The site posed a problem of mixed chemistry. Exposed tyrosines and an isoleucine lay among acidic and basic side chains, so a binder had to cover nonpolar surface without burying charged groups unpartnered. The target was a TLDc domain-containing protein from Halteria grandinella, and the binder was a helical miniprotein of 66 residues.

Target sequence: MKLSVDEYSNYIPNQGTKSTIVSYEQFSKIWMMLPEHVRIRNAELIYSAHTEGFNLQSLYNICSEYKYDYKFSLLLIQTKKNQIFGAFIDDVIRLHIRGYLGSQDCFVFTVQPNVRVFYETGQNMRYLLGEMTYFQIGGEGDGPAIWVNERLERGHSNKSATFGNEILTLGQRHIDDTFDIHNLEVFIL

Starting binder: MTQRERRALFLSGGNEELAQRLLELSEAYDRQFEEARERGEDFKNSPASRAVKRAMRDLFREIKRQ

Predicted starting complex, target first:
């Protein structure tokens, strides 16, 4: 089906225009990856590290305001090498004393340089882990698909068993799975 | 017309009857979640949640056949 710009505007949340990481066109491509029961919802940009700070505790404080509302999270990360990737999470990104959060609706994706989506494989239930000094998405295999440190300044990406993903920062000049974060954004859905 | 109503109509390919059904399922999902939370129940992993998600998926399949 071919959609006009006006038709996209009518069903893609307007707050997607607030992102400093993705264009509205890129946001629209991400929106089309979402499960059916989520696509009718709105989106609110609740965290940008440039605005709210490069601090995991600040991220948890803001996101935890939604933990009783049964919301979804859309995480966007832009690296200093201008790679863009993220995750859709069936929960909020929060400190959780025991175990993983999320459900089989979770996925990770890339936007730049290429658009790819990696839905869960069914091999484990390791979707979101919010710890005191890091958070991560995915697990087993070679490690988490996304791991981010306490200062939201550095992370790494692995081929996780959870999502069957490739390293999300593929195409880096140096052969390592680490990245430096330019900005990090969270939408609540 | 609200933004959610506009989205439902778009997602249903302009079919008002299908759009209304989609909107009702979305509102039912939100309502059932709130009711379960008030009762201290886990809606996310409940049969009720799976039923609404299945109904939504089936409706999208019906829309795609249009």
């Amino acid at each position: 089906m071919k959609l006009s710009v006006d038709e996209y505007s009518n069903y893609i949340p307007n707050q997607g225009t607030k992102s400093t990481i993705v264009s509205y066109e890129q946001f629209s491509k991400i929106w089309m990856m979402l499960p059916e029961h989520v696509r009718i919802r709105n989106a609110e940009l609740i965290y940008s590290a440039h605005t709210e700070g490069f601090n995991l505790q600040s991220l948890y404080n803001i996101c935890s305001e939604y933990k009783y509302d049964y919301k979804f999270s859309l995480l966007l990360i832009q690296t200093k090498k201008n790679q863009i990737f993220g995750a859709f999470i069936d929960d909020v990104i929060r400190l959780h004393i025991r175990g993983y959060l999320g459900s089989q609706d979770c996925f990770v994706f890339t936007v730049q340089p290429n658009v790819r989506v990696f839905y869960e494989t069914g091999q484990n239930m390791r979707y979101l882990l919010g710890e005191m000094t890091y958070f991560q998405i995915g697990g087993e295999g070679d490690g988490p698909a996304i791991w981010v440190n306490e200062r939201l300044e550095r992370g790494h990406s692995n081929k996780s068993a959870t999502f069957g993903n490739e390293i999300l920062t593929l195409g880096q000049r140096h052969i390592d799975d680490t990245f430096d974060i330019h900005n990090l954004e969270v939408f609540i859905l | 017309m609200t933004q959610r109503e506009r989205r439902a109509l778009f997602l249903s390919g302009g079919n008002e009857e299908l759009a209304q059904r989609l909107l009702e399922l979305s509102e039912a999902y939100d309502r059932q979640f709130e009711e379960a939370r008030e009762r201290g129940e886990d809606f996310k992993n409940s049969p009720a949640s799976r039923a609404v998600k299945r109904a939504m998926r089936d409706l999208f399949r019906e829309i795609k056949r249009q």

Every structure and outcome described here was computed, and none was measured. Each mutant was built on the best design so far, the incumbent, and compared with it.

## Position 56 in helix 3

Changing the binder's methionine 56 to phenylalanine made predicted affinity far higher. Both side chains lay against the target's Glu36 and His37, but a rigid ring probably covered that helical surface better than a flexible chain. The binder's Tyr29 also gained contact with the target's Phe72. This mutant became the incumbent.

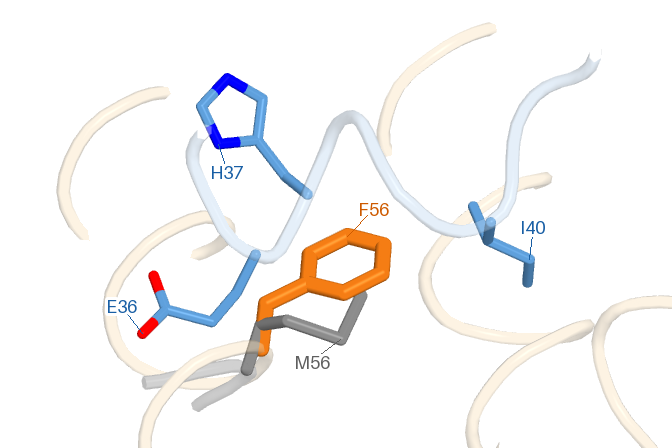
Methionine 56 to phenylalanine beside Glu36, His37 and Ile40, with the old side chain gray, the new one orange and target residues blue. In every panel, a dashed line is a polar contact in that particular model; the description keeps to bonds found in a majority of the models.

## Histidine at 56

With phenylalanine 56 to histidine, predicted affinity fell. The new ring still met the target's Glu36 and His37, so aromatic character alone was apparently insufficient. Histidine, being smaller and more polar, may have cost more to withdraw from water. Phe56 stayed.

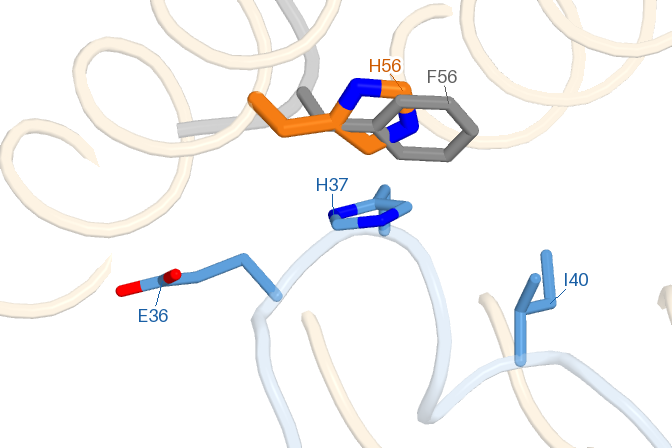
Phenylalanine 56 to histidine, with the target's Glu36, His37 and Ile40.

## Position 10 in helix 1

Phenylalanine 10 to isoleucine left predicted affinity about level. The branched side chain kept contact with the target's Tyr11 and exchanged Asn10 for Leu3, suggesting that either hydrophobic shape could serve here. The mutation was not kept.

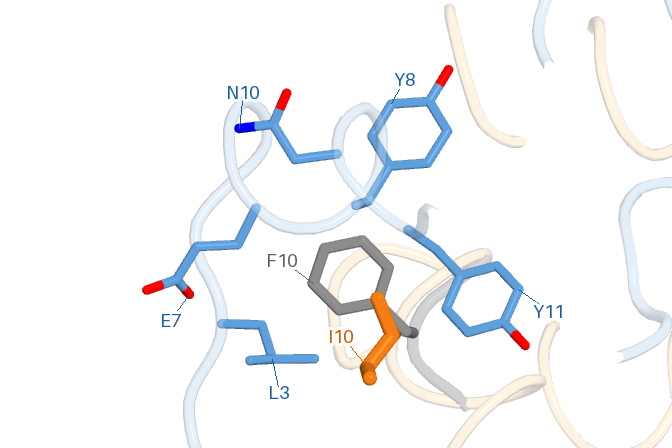
Phenylalanine 10 to isoleucine near the target's Leu3, Glu7, Tyr8, Asn10 and Tyr11.

## Positions 8 and 10

A mutant combining alanine 8 to glycine with phenylalanine 10 to lysine was inferior by the score. Gly8 lost alanine's contact with the target's Ile40. Lys10 left the target's Asn10 and Tyr11, making backbone hydrogen bonds with its Met1 and Leu3 as the binder shifted position. Lost nonpolar contact or glycine's tendency to loosen helices could have been responsible, but the effects were inseparable. Both mutations were dropped.

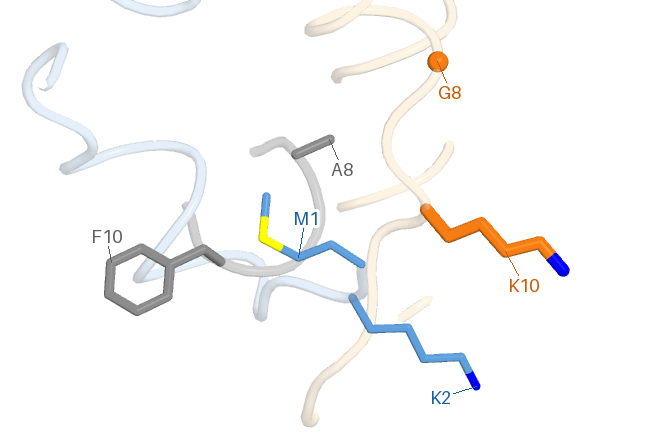
Alanine 8 to glycine and phenylalanine 10 to lysine, with the old binder laid onto the new pose and the target's Met1 and Lys2 drawn.

## Leucines at 29 and 56

Tyrosine 29 to leucine, in helix 2, together with phenylalanine 56 to leucine, lowered predicted affinity. Each leucine still touched the target's His37, but position 29 no longer reached its Lys71 and Phe72, and position 56 lost its Glu36. The smaller side chains seemed to cover too little, although neither could be blamed alone. Both rings were retained.

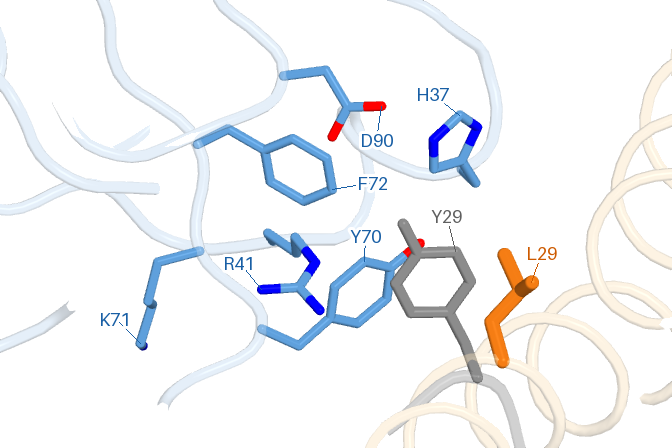
Tyrosine 29 to leucine among the target's His37, Arg41, Tyr70, Lys71, Phe72 and Asp90.

## Position 7 in helix 1

Predicted affinity rose with arginine 7 to glutamine. Arginine had hydrogen-bonded to the backbone of the target's Tyr11 and rested against its Pro13 and Ile40. Glutamine kept Ile40, both touched and hydrogen-bonded to Tyr11, and added a hydrogen bond to the backbone of the target's Arg39. A neutral amide can donate and accept hydrogen bonds, and it plausibly suited this arginine-bearing surface better than another positive charge. The mutant became the incumbent.

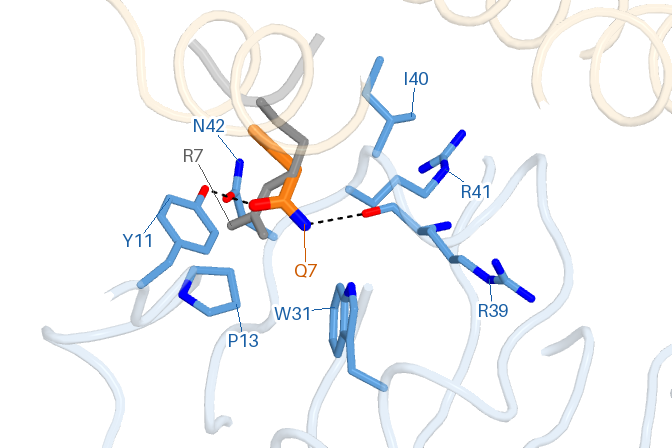
Arginine 7 to glutamine amid the target's Tyr11, Pro13, Trp31, Arg39, Ile40, Arg41 and Asn42.

## Position 9 in helix 1

Leucine 9 to methionine made no clear difference by the score. Leucine had no consistent contact with the target, and methionine only grazed its Tyr8, probably too lightly to matter. Leu9 remained.

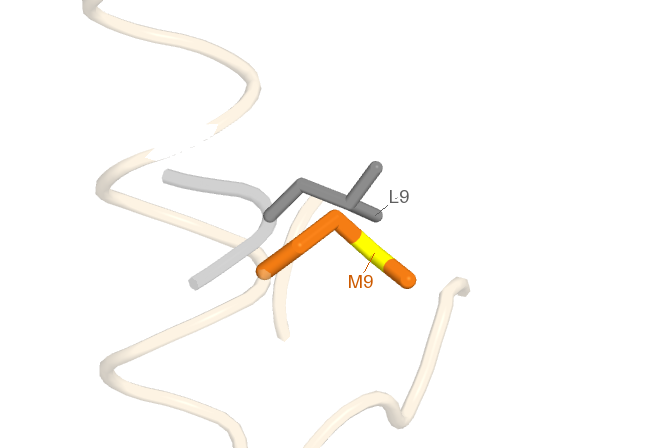
Leucine 9 to methionine, with no target residue near enough to be drawn.

## Position 30 in helix 2

After aspartate 30 to serine, predicted affinity was lower. Aspartate had formed a salt bridge with the target's Arg41, whereas the short, neutral serine found no lasting partner. The binder's Arg4 and Ala8 also lost contact with the target's Ile40. The missing charge pair was the likeliest cause, and Asp30 was kept.

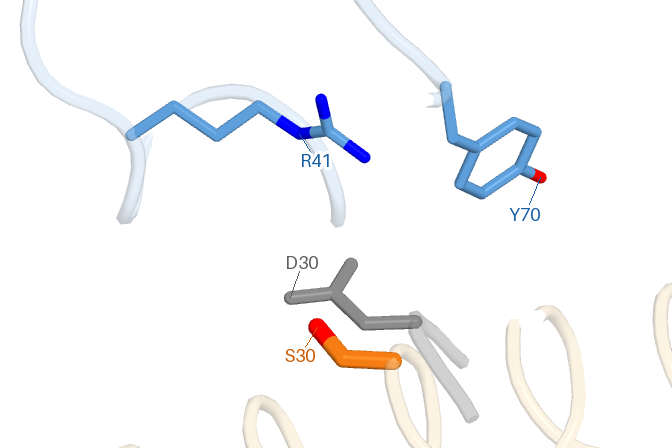
Aspartate 30 to serine, with the target's Arg41 and Tyr70.

## Position 60 in helix 3

The mutant carrying phenylalanine 60 to arginine was inferior by the score. The ring had rested against the target's Glu36 and Arg39. Arginine formed a salt bridge with the former but brought positive charge close to the latter. Repulsion and the loss of the ring may have outweighed the new pairing, which showed why all neighboring charges deserved a look. Phe60 stayed.

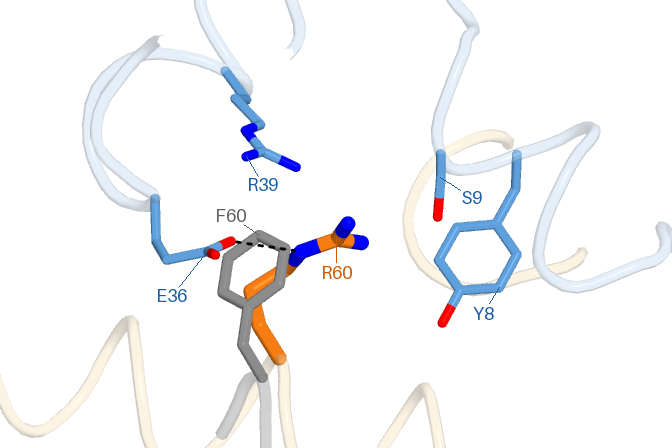
Phenylalanine 60 to arginine near the target's Tyr8, Ser9, Glu36 and Arg39.

## Positions 6 and 64

Arginine 6 to phenylalanine, in helix 1, was paired with lysine 64 to valine, in helix 3, and predicted affinity fell. Where arginine had only brushed the target's Tyr11, phenylalanine lay against its Met1, Leu3 and Tyr11. Position 64 had no regular target contact in either form. The contacts did not explain the decline, though valine's poor fit to helices might have contributed. Neither mutation was kept.

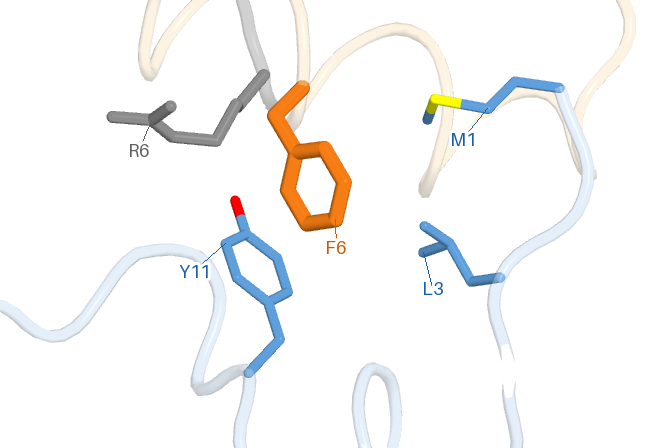
Arginine 6 to phenylalanine beside the target's Met1, Leu3 and Tyr11.

## Alanine at 56

Predicted affinity fell sharply with phenylalanine 56 to alanine. Alanine still touched the target's Glu36 and His37, but a methyl group could cover little of what the ring had. The binder's Arg4 and Ala8 also lost the target's Ile40. Taken together, the variants at 56 suggested a need for a large, flat, nonpolar side chain, and the incumbent stood.

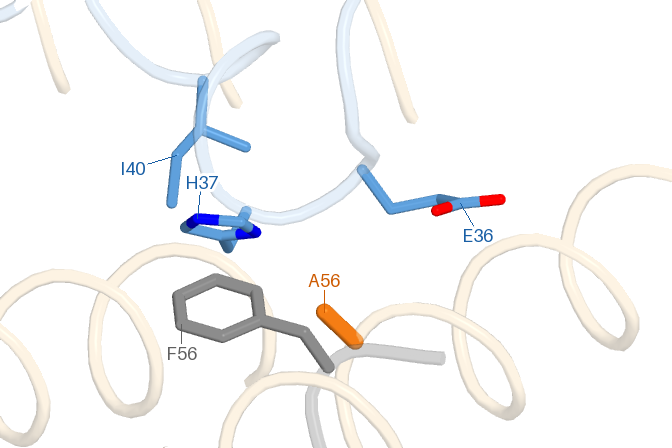
Phenylalanine 56 to alanine, with the target's Glu36, His37 and Ile40.

## Glutamate at 30

Aspartate 30 to glutamate gave lower predicted affinity. Although the charge was preserved, the salt bridge with the target's Arg41 disappeared and no stable contact replaced it. Read alongside serine, this implied that the position needed both negative charge and aspartate's shorter reach. Asp30 remained.

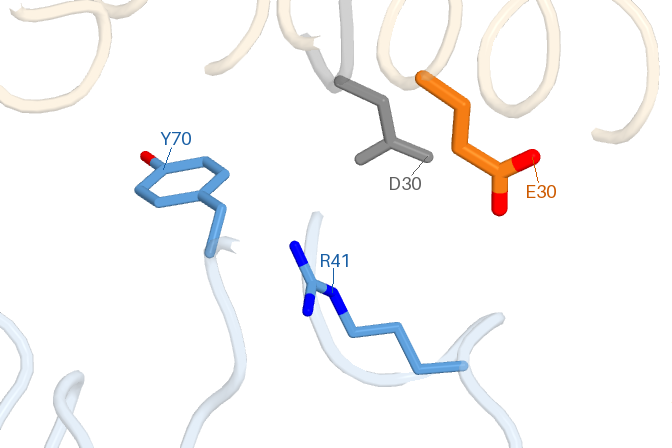
Aspartate 30 to glutamate, with the target's Arg41 and Tyr70.

## Position 57 in helix 3

With arginine 57 to lysine, predicted affinity held steady. Lysine kept the contact with the target's Glu36 and added a salt bridge to it, while the binder's Ala8 lost the target's Ile40. The charge pair may have been worth little in competition with water. The mutation was set aside.

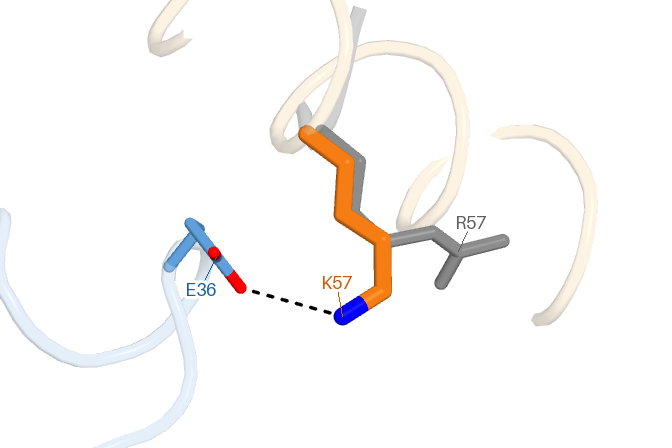
Arginine 57 to lysine beside the target's Glu36.

## Position 22 in helix 2

Leucine 22 to methionine was roughly equal by the score. Methionine settled against the target's Ile40, which leucine had only skimmed, but the cost of ordering a more flexible chain may have offset the gain. Leu22 stayed.

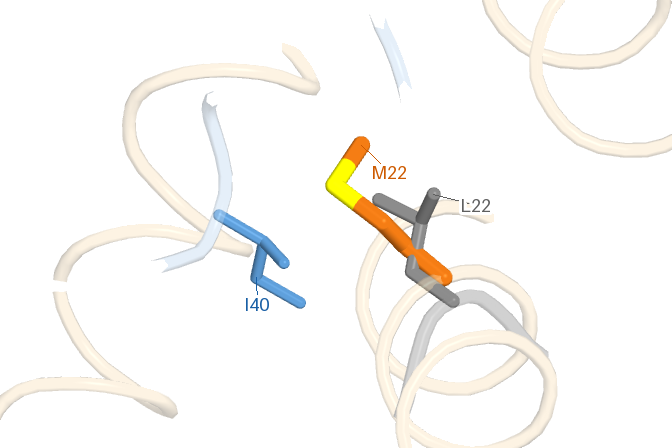
Leucine 22 to methionine beside the target's Ile40.

## Positions 3 and 6

Glutamine 3 to lysine and arginine 6 to leucine, both in helix 1, together raised predicted affinity. Lys3 touched the target's Asn42, as glutamine had. Leu6 replaced a glancing contact with fuller packing against the target's Glu7 and Tyr11. The binder's Gly14 gained a backbone hydrogen bond to the target's Tyr8, while its Gln7 stopped packing against Tyr11. Leucine's compact nonpolar surface may have helped, but neither mutation was tested alone. The pair was carried into the new incumbent.

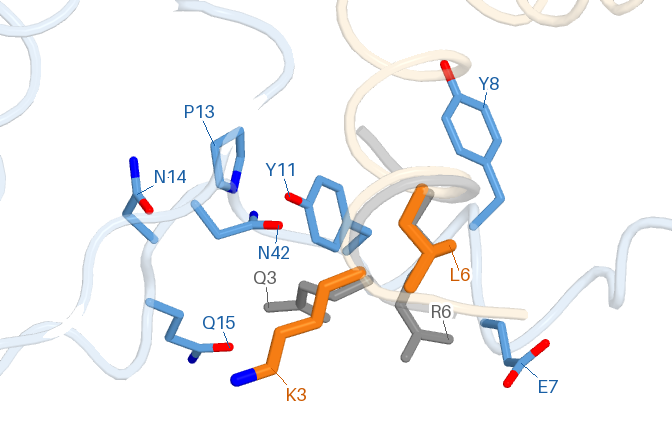
Glutamine 3 to lysine and arginine 6 to leucine, with the target's Glu7, Tyr8, Tyr11, Pro13, Asn14, Gln15 and Asn42.

## Position 33 in helix 2

Phenylalanine 33 to glutamate left predicted affinity essentially unchanged. Ring contact with the target's Tyr70 gave way to a salt bridge with its Lys71, apparently an even trade. Phe33 was retained.

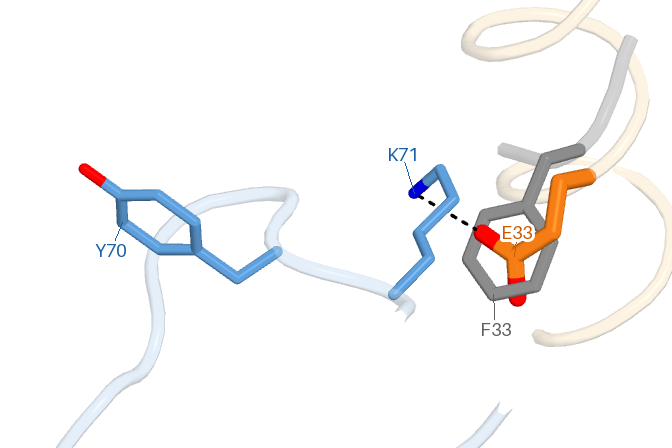
Phenylalanine 33 to glutamate near the target's Tyr70 and Lys71.

## What the predictions favored

The best design carried methionine 56 to phenylalanine, arginine 7 to glutamine, glutamine 3 to lysine and arginine 6 to leucine. Its predicted affinity was far higher than the starting binder's, and its interface was modelled with confidence.

Final binder: MTKRELQALFLSGGNEELAQRLLELSEAYDRQFEEARERGEDFKNSPASRAVKRAFRDLFREIKRQ

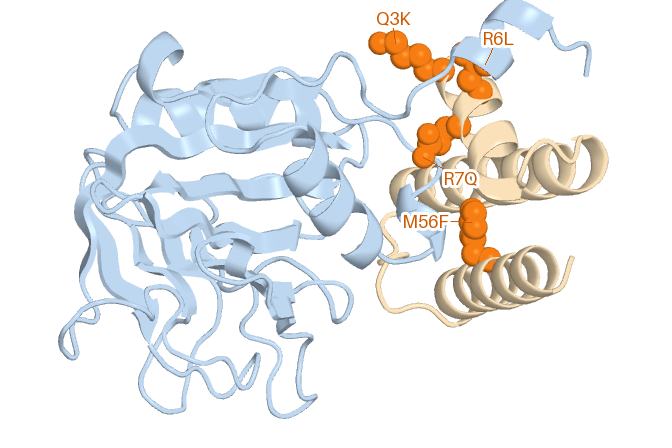
The final complex, with the target pale blue, the binder pale orange and side chains that differed from the start as orange spheres.

The predictions favored broad rings over the target's Glu36, His37 and Arg39: phenylalanine at binder positions 56 and 60 and, on less direct evidence, tyrosine at 29. They preferred a neutral amide at 7, linking the target's Tyr11 to its Arg39 backbone, and aspartate at 30, facing its Arg41. Lys3 and Leu6 were supported only as a pair, while positions 9, 10, 22, 33 and 57 tolerated the alternatives tried. The binder's Lys44 and Lys53 formed salt bridges with the target's Asp91 and Asp105, respectively, but went untested.

The predictions argued against small or polar side chains at 56, against changing the charge or length of Asp30, and against positive charge at 60 beside the target's Arg39. An added salt bridge was not enough to raise predicted affinity, and the designs that fared best combined nonpolar coverage with polar groups of the right charge and reach.